# Fitting a minibinder to a DUF2794 protein

The binding site on this DUF2794 domain-containing protein posed a problem of mixed chemistry. Leucine, valine and aromatic side chains shared a helix with serine and asparagine, while charged groups lay close by. A binder had to cover the oily surfaces without leaving their polar neighbors cut off from both water and hydrogen-bond partners.

Target sequence: MKNINTISHKNINKSNLYFTRKEFSKILNYYSLGVAKGNWRDYSINFTKYEAYFHFYKNTSEKPSISIIKNKSKKNNFRVYYGFREPLFSNKLENLFSYINRKNIRLIKR

Starting 79-residue minibinder: QLSAKEIRRILRRYRRELKRSKFSRSARRLLEMFIRAVEQQVEREENGEGEDEDEGDMQYSSSDLLEMLEQIFKNLSKQ

Predicted structure:
């Protein structure tokens, strides 16, 4: 699967689900900090009628290492996949980032 | 609110900094992509023609994208 970078293109469909400005900013902030640390090599973003996706890639493989997904649910409208693990659901992106941090590394050098 | 001229001036500064600074390939791709996204959005907003007639077209404004770019640049410059 090729890495697809859609951020520079306008949104495709008026019926699609998008991240809000604030949501998108939070994800990009988290992602870019990870890039600075060397954790991620690429990303992809996709919007569909039902879900919005932001994928993080550690290498050039077709499978993302992390998937952050927004859905239309009123309760726990975000979920995150880390590899093969069961997803974490939450209504706050910060909870997803904390989950990623805990799973990614148990320690951080000072 | 920044004008298109001011935004373009800021983007020229970022492009110079991008050329001058050591960034990883991943960081460069992200920064370049966002710089282009801001440029394209500024141009669309200046032209203003027929683009926003669809209420379902949830686009990020040039100011939104610029703010995101600024944060990304700051994060990637912390080495």
């Amino acid at each position: 699967m090729k890495n697809i970078n859609t951020i520079s293109h306008k949104n495709i469909n008026k019926s699609n689900l998008y991240f809000t400005r604030k949501e998108f900013s939070k994800i990009l902030n988290y992602y870019s900090l990870g890039v600075a640390k060397g954790n991620w090599r690429d990303y992809s973003i996709n919007f569909t009628k039902y879900e919005a996706y932001f994928h993080f890639y550690k290498n050039t493989s077709e499978k993302p290492s992390i998937s952050i997904i927004k859905n239309k649910s009123k309760k726990n409208n975000f979920r995150v996949y880390y590899g093969f693990r069961e997803p974490l659901f939450s209504n706050k992106l910060e909870n997803l980032f904390s989950y990623i941090n805990r799973k990614n590394i148990r320690l951080i050098k000072r | 609110q920044l004008s298109a001229k001011e935004i373009r001036r800021i983007l020229r500064r970022y492009r110079r900094e991008l050329k001058r600074s050591k960034f990883s390939r991943s960081a460069r791709r992200l920064l370049e992509m966002f710089i282009r996204a801001v440029e394209q959005q500024v141009e669309r907003e200046e032209n203003g023609e027929g683009e926003d007639e669809d209420e379902g077209d949830m686009q990020y404004s040039s100011s939104d994208l610029l703010e995101m770019l600024e944060q990304i640049f700051k994060n990637l410059s912390k080495q």

All structures and changes in binding described here came from computation, not experiment.

The binder met the target with helix 2, helix 3 and the loop between them. At each step, a script made several replacements in the incumbent, the best binder design so far.

## Step 1: L30D, I72L and N75S

L30D, I72L and N75S were predicted to diminish binding sharply. Binder L30, in helix 2, had rested against target Y31 and Y43. In helix 3, I72 had covered target L28 and S32, and N75 had hydrogen-bonded to target N29 and S32. No reliable pose emerged, but a charge beside aromatic rings and the shorter reach of serine were plausible costs.

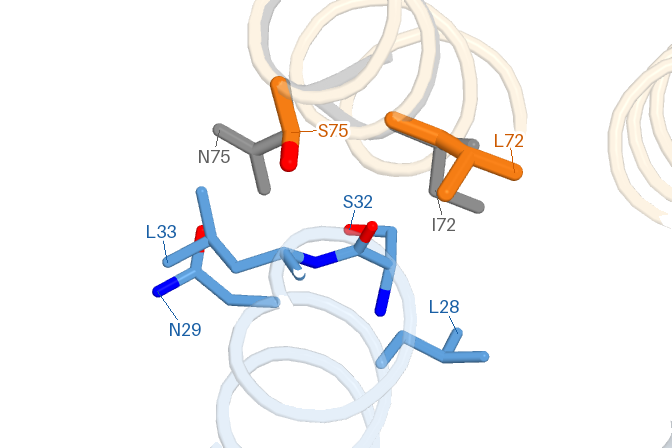
N75S and I72L are overlaid on the earlier pose near target L28, N29, S32 and L33, with old side chains gray, new ones orange and target residues blue. In every panel, a dashed line is a polar contact in that particular model; the text counts only contacts that most of the models share.

## Step 2: D57I, M58L and L76A

The design with D57I, M58L and L76A was inferior by the score. In helix 3, L76 had nestled against target S32, V35 and A36, whereas alanine only grazed A36. The replaced loop residues made little contact before or after. The binder also shifted, pulling its M33 and F34 off target I7, so lost nonpolar packing probably contributed.

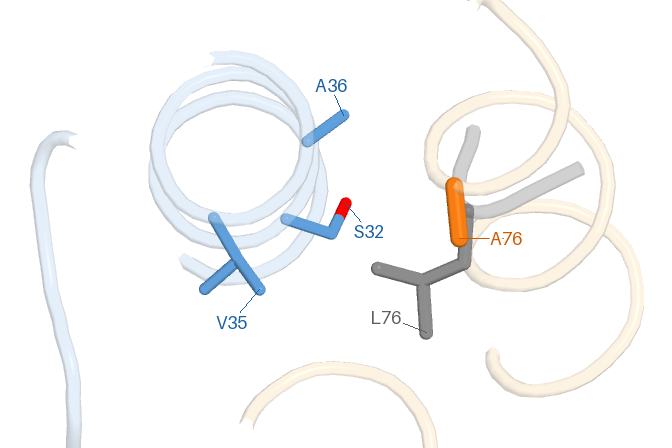
L76A is shown beside target S32, V35 and A36.

## Step 3: D64I and L76Y

Pairing D64I with L76Y was predicted to destabilize the complex severely. Isoleucine could not keep the salt bridge from binder D64, in helix 3, to target R21, and tyrosine may have been too bulky for leucine's place. The variant's placement was uncertain.

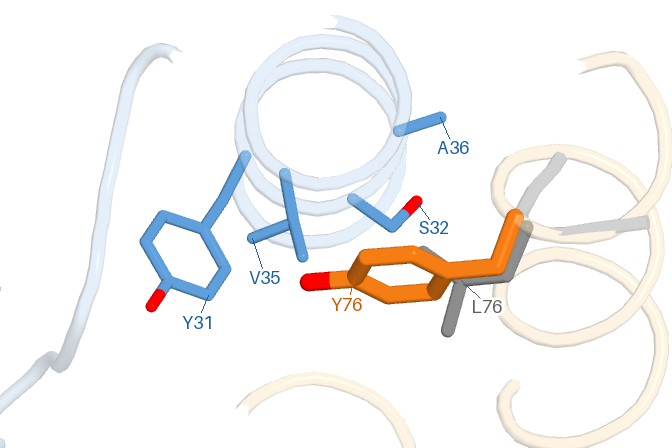
L76Y is overlaid on the earlier pose beside target Y31, S32, V35 and A36.

## Step 4: M33W, G56P and Q59M

M33W, G56P and Q59M were predicted to diminish binding. In helix 2, tryptophan kept methionine's contact with target I7 but lost N5. The loop positions, previously hardly engaged, gained packing: P56 against target K14, and M59 against target H9, I12 and Y18. These contacts did not readily explain the decline.

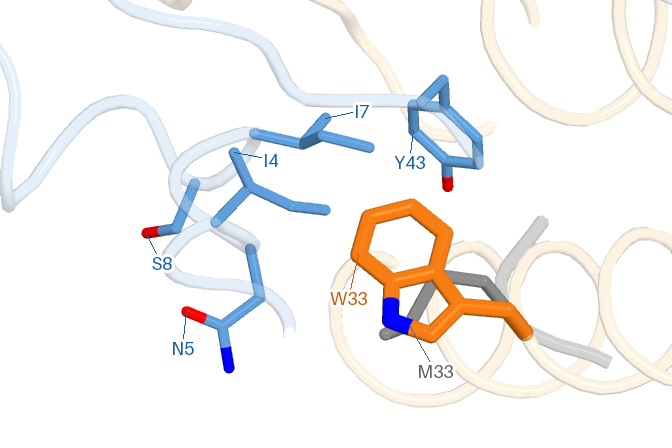
M33W appears with target I4, N5, I7, S8 and Y43.

## Step 5: S26F, R29T and L76I

With S26F, R29T and L76I, the design was far inferior by the score. In helix 2, F26 lay against target R41 as serine had, but the short, neutral T29 lost arginine's salt bridge to target D42. Binder I76 only brushed target S32 and A36, and the pose moved. Both helices seemed to have loosened their hold.

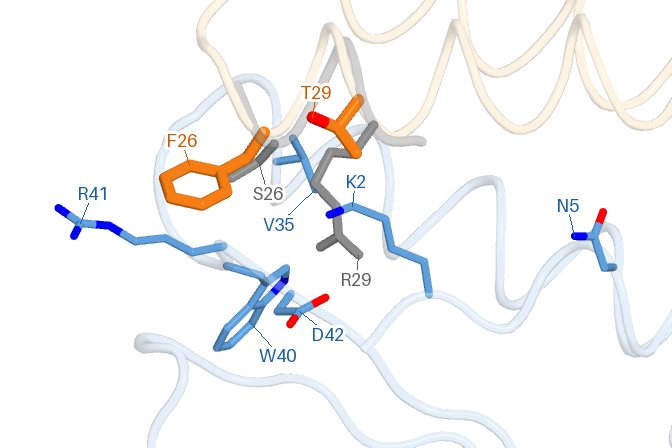
S26F and R29T appear with target residues including W40, R41 and D42.

## Step 6: R29K, F34Y and L76I

R29K, F34Y and L76I were predicted to diminish binding greatly. Binder F34, in helix 2, had touched target I7 and L28, nonpolar neighbors that might poorly accommodate a hydroxyl. Lysine kept the charge and isoleucine the oiliness of their predecessors, but both changed shape. Without a dependable pose, the cause stayed open.

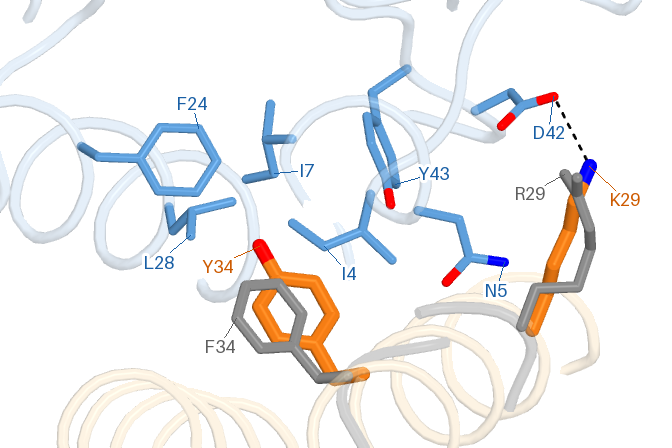
F34Y and R29K are shown with target residues including I7, L28 and D42.

## Step 7: R44N, Q59I and L76R

Combining R44N, Q59I and L76R was predicted to destabilize the complex strongly. Binder R44 and Q59 had only skimmed the target near its K10. The likelier liability was a new charge facing target V35 and A36, though the new contacts could not be established.

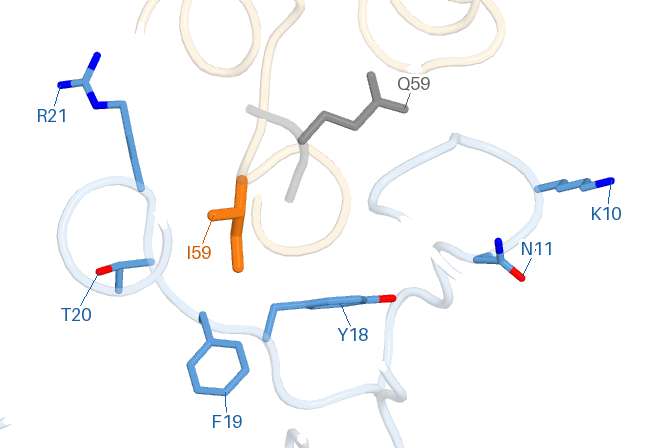
Q59I appears with target residues including K10, N11 and Y18.

## Step 8: R44K, Q71R and N75G

R44K, Q71R and N75G left the design far inferior by the score. Binder Q71 and N75 had both hydrogen-bonded to target N29 from helix 3. No trustworthy pose was found, but glycine removed an amide side chain and may also have weakened the helix.

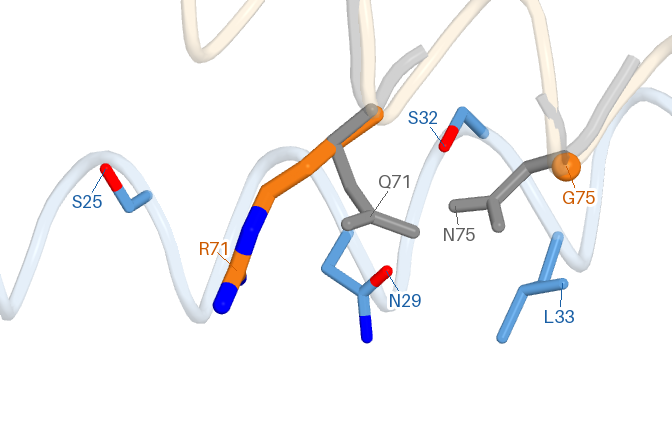
N75G and Q71R are overlaid on the earlier pose near target S25, N29, S32 and L33.

## Step 9: Q40E and L76N

Q40E with L76N was predicted to diminish binding steeply. Binder Q40, in helix 2, had made only glancing contact with target S8. The new arrangement was unresolved, but polar asparagine seemed a poor substitute for leucine against target V35 and A36.

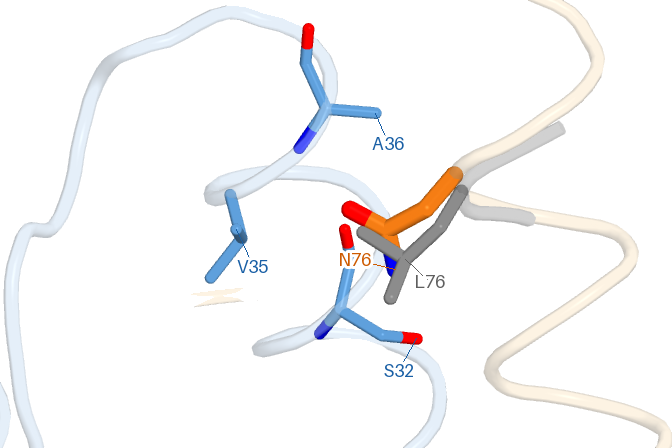
L76N is superimposed on the earlier pose beside target S32, V35 and A36.

## Step 10: M33Q, Y60D and I72E

M33Q, Y60D and I72E were predicted to destabilize the complex greatly. From the binder's loop, Y60 had leaned on target R21 and F24 and hydrogen-bonded to the backbone of target F19. All three replacements traded packing surface for polar or charged groups, perhaps explaining why no convincing pose remained.

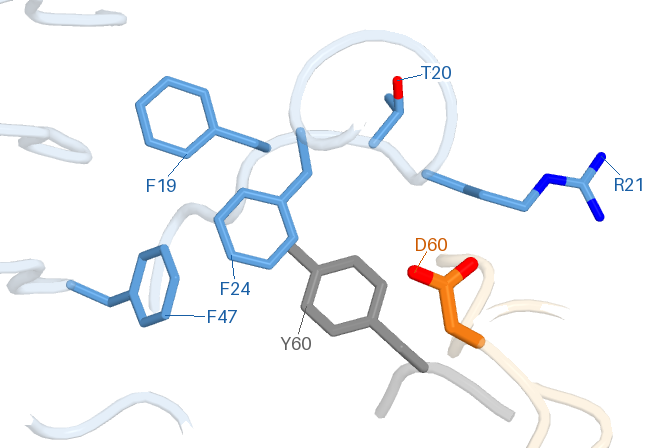
Y60D is overlaid on the earlier pose near target F19, T20, R21, F24 and F47.

## Step 11: M33N, F34H and N75G

The variant carrying M33N, F34H and N75G was greatly inferior by the score. Binder M33 and F34 had both covered target I7, which more polar side chains might do poorly, while glycine again removed the amide facing target N29 and S32. The variant could not be placed reliably.

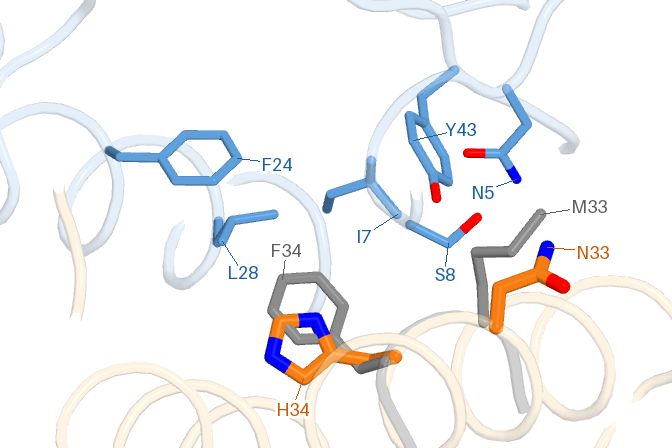
M33N and F34H are superimposed on the earlier pose near target residues including N5, I7 and L28.

## Step 12: L30Y, E51D and Q59N

L30Y, E51D and Q59N were predicted to diminish binding severely. Binder loop residues E51 and Q59 had contributed little contact, so suspicion fell on the larger ring at position 30, which may have crowded target Y31 and Y43. The pose was too uncertain to confirm this.

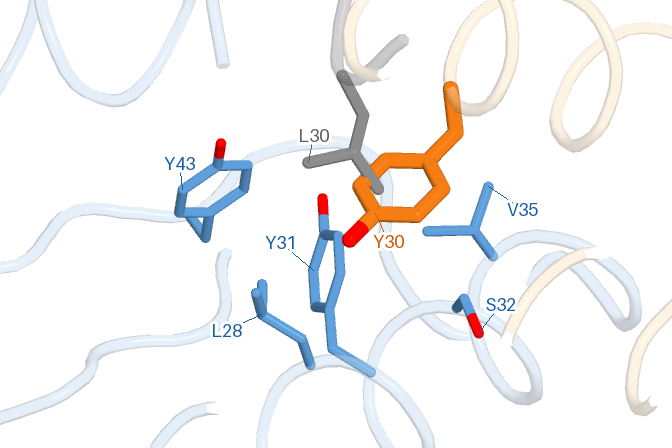
L30Y appears among target L28, Y31, S32, V35 and Y43.

## Step 13: A37V and M68Y

A37V and M68Y were predicted to destabilize the complex. Binder position 37 remained at the fringe, near target I7. In helix 3, Y68 kept methionine's contacts with target F24 and L28, reached S25 and hydrogen-bonded to the backbone of target R21. However, the binder shifted and lost packing elsewhere on target I7 and L28, possibly the price of accommodating a rigid ring.

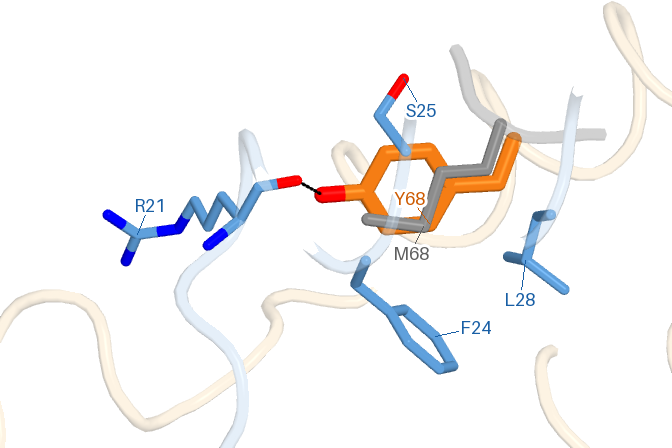
M68Y is shown with target R21, F24, S25 and L28.

## Step 14: R29K, L30Y and L76V

By the score, R29K, L30Y and L76V gave a far inferior design. Its contacts were uncertain, but the replacements altered the salt-bridge partner of target D42, added bulk near target Y31 and shortened the side chain facing target V35. Any of these could have mattered.

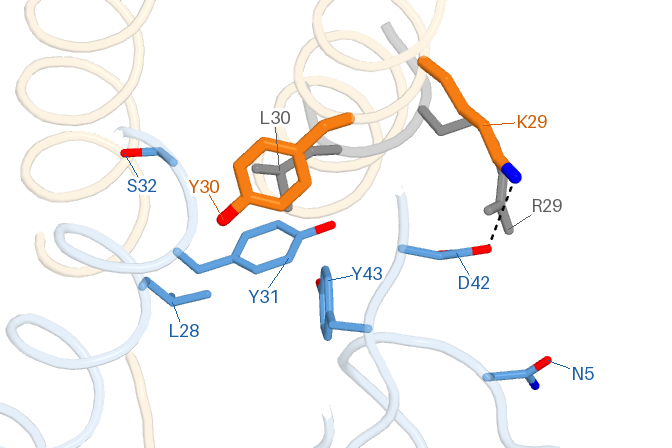
L30Y and R29K appear with target residues including Y31, D42 and Y43.

## Step 15: Q71H and L76S

Q71H and L76S were predicted to destabilize the complex sharply. Histidine may not have reproduced glutamine's hydrogen bond to target N29, and serine offered little to cover target V35 and A36. No firm pose was available to distinguish these explanations.

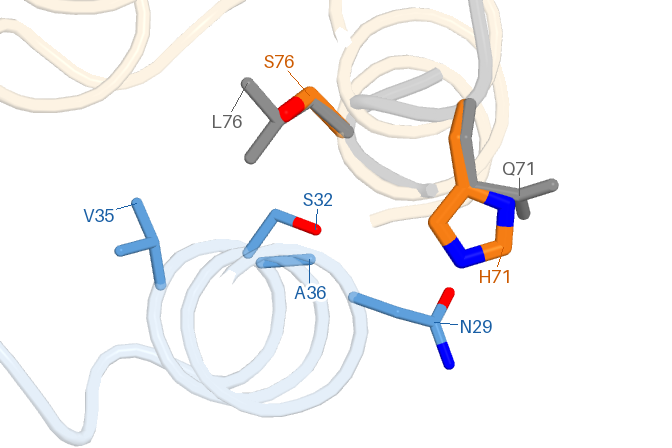
L76S and Q71H are overlaid on the earlier pose near target N29, S32, V35 and A36.

## Step 16: Q59R and L65I

Q59R and L65I were predicted to boost binding, and both entered the incumbent. Where binder Q59 had grazed target K10 and N11, arginine lay against target I12. In helix 3, L65 had lacked a lasting contact, but isoleucine reached target I7. Binder Q40 and Y60 also gained packing on target S8 and H9, respectively. Fuller coverage of the target's N-terminal stretch probably helped, although neither replacement was tested alone.

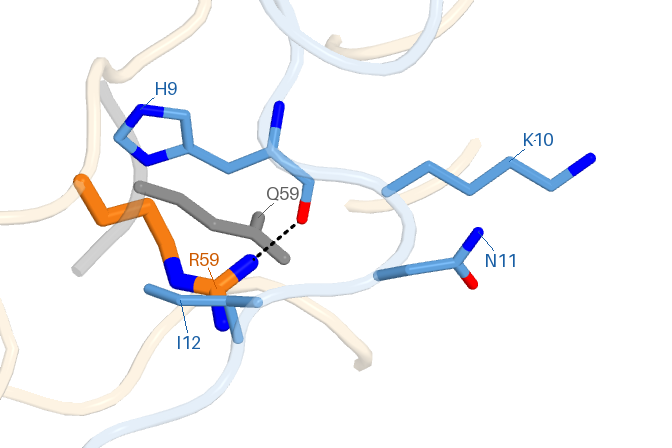
Q59R is shown with target H9, K10, N11 and I12.

## Step 17: D57K and I72L

D57K and I72L left the design about level with the new incumbent by the score, and were not kept. Lysine gave up aspartate's faint contacts with target F19, T20 and R21. Binder position 72 exchanged packing on target S32 for L28, while binder L76 picked up target S32 and binder M58 left target Y18. Gains and losses apparently balanced.

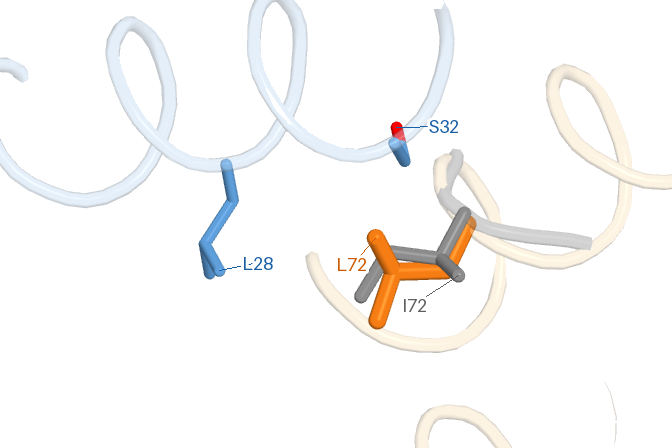
I72L appears beside target L28 and S32.

## Step 18: M33R, R44A and G56P

The design with M33R, R44A and G56P was superior by the score and became the incumbent. In the previous incumbent, M33 had touched target M1, N3 and I4. Arginine instead lay along target N5 and Y43 and formed a salt bridge with target D42, a setting suited to its long chain and charged tip.

Alanine surrendered binder R44's hydrogen bonds to the backbone of target S8 and H9, although binder Q41 gained one to H9. Binder Q71 lost its bond to target N29, and P56, like glycine before it, made no lasting contact. The salt bridge was a plausible source of the gain, but its effect was not isolated.

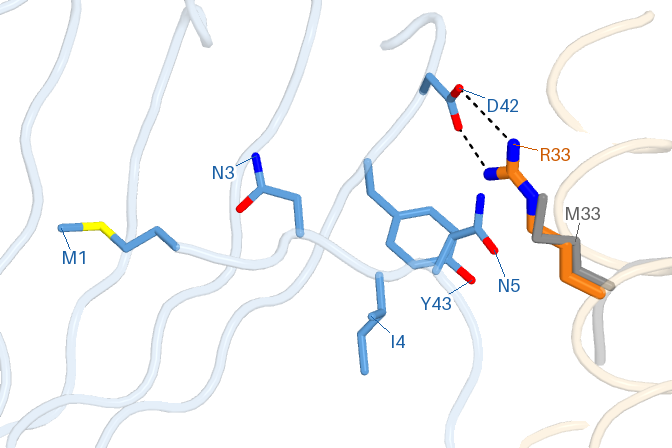
M33R is shown with target M1, N3, I4, N5, D42 and Y43.

## The design with M33R, R44A, G56P, Q59R and L65I

The best design overall combined the replacements from steps 16 and 18. It was superior to the start by the score, and its interface was predicted with confidence.

Final sequence: QLSAKEIRRILRRYRRELKRSKFSRSARRLLERFIRAVEQQVEAEENGEGEDEDEPDMRYSSSDILEMLEQIFKNLSKQ

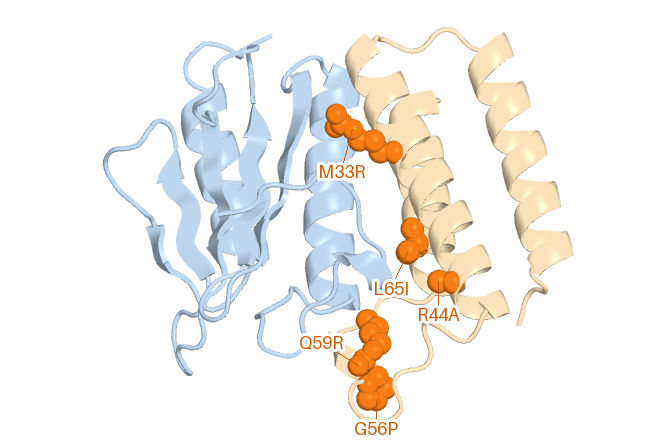
The whole final complex is shown with the target pale blue, the binder pale orange and side chains that differ from the start as orange spheres.

## What the predictions favored

The predictions favored a nonpolar center: binder L30 against target Y31 and Y43, F34 against target I7 and L28, and Y60 and M68 against target R21 and F24. Binder position 72 appeared to accept isoleucine or leucine. Leucine remained the preferred partner for target V35 and A36, since every variant that replaced binder L76 fared worse, though always alongside other changes.

Around that center, they favored matched polar groups: an acid at binder 64 for target R21, an amide at 75 for target N29 and S32, and arginines at 29 and 33 near target D42. The gains also came with isoleucine at binder 65, against target I7, and arginine at 59.

As far as combined replacements could show, the changes to avoid were polar groups in the nonpolar center, bulky rings at binder positions 30, 68 and 76, and shorter side chains at 29 and 75.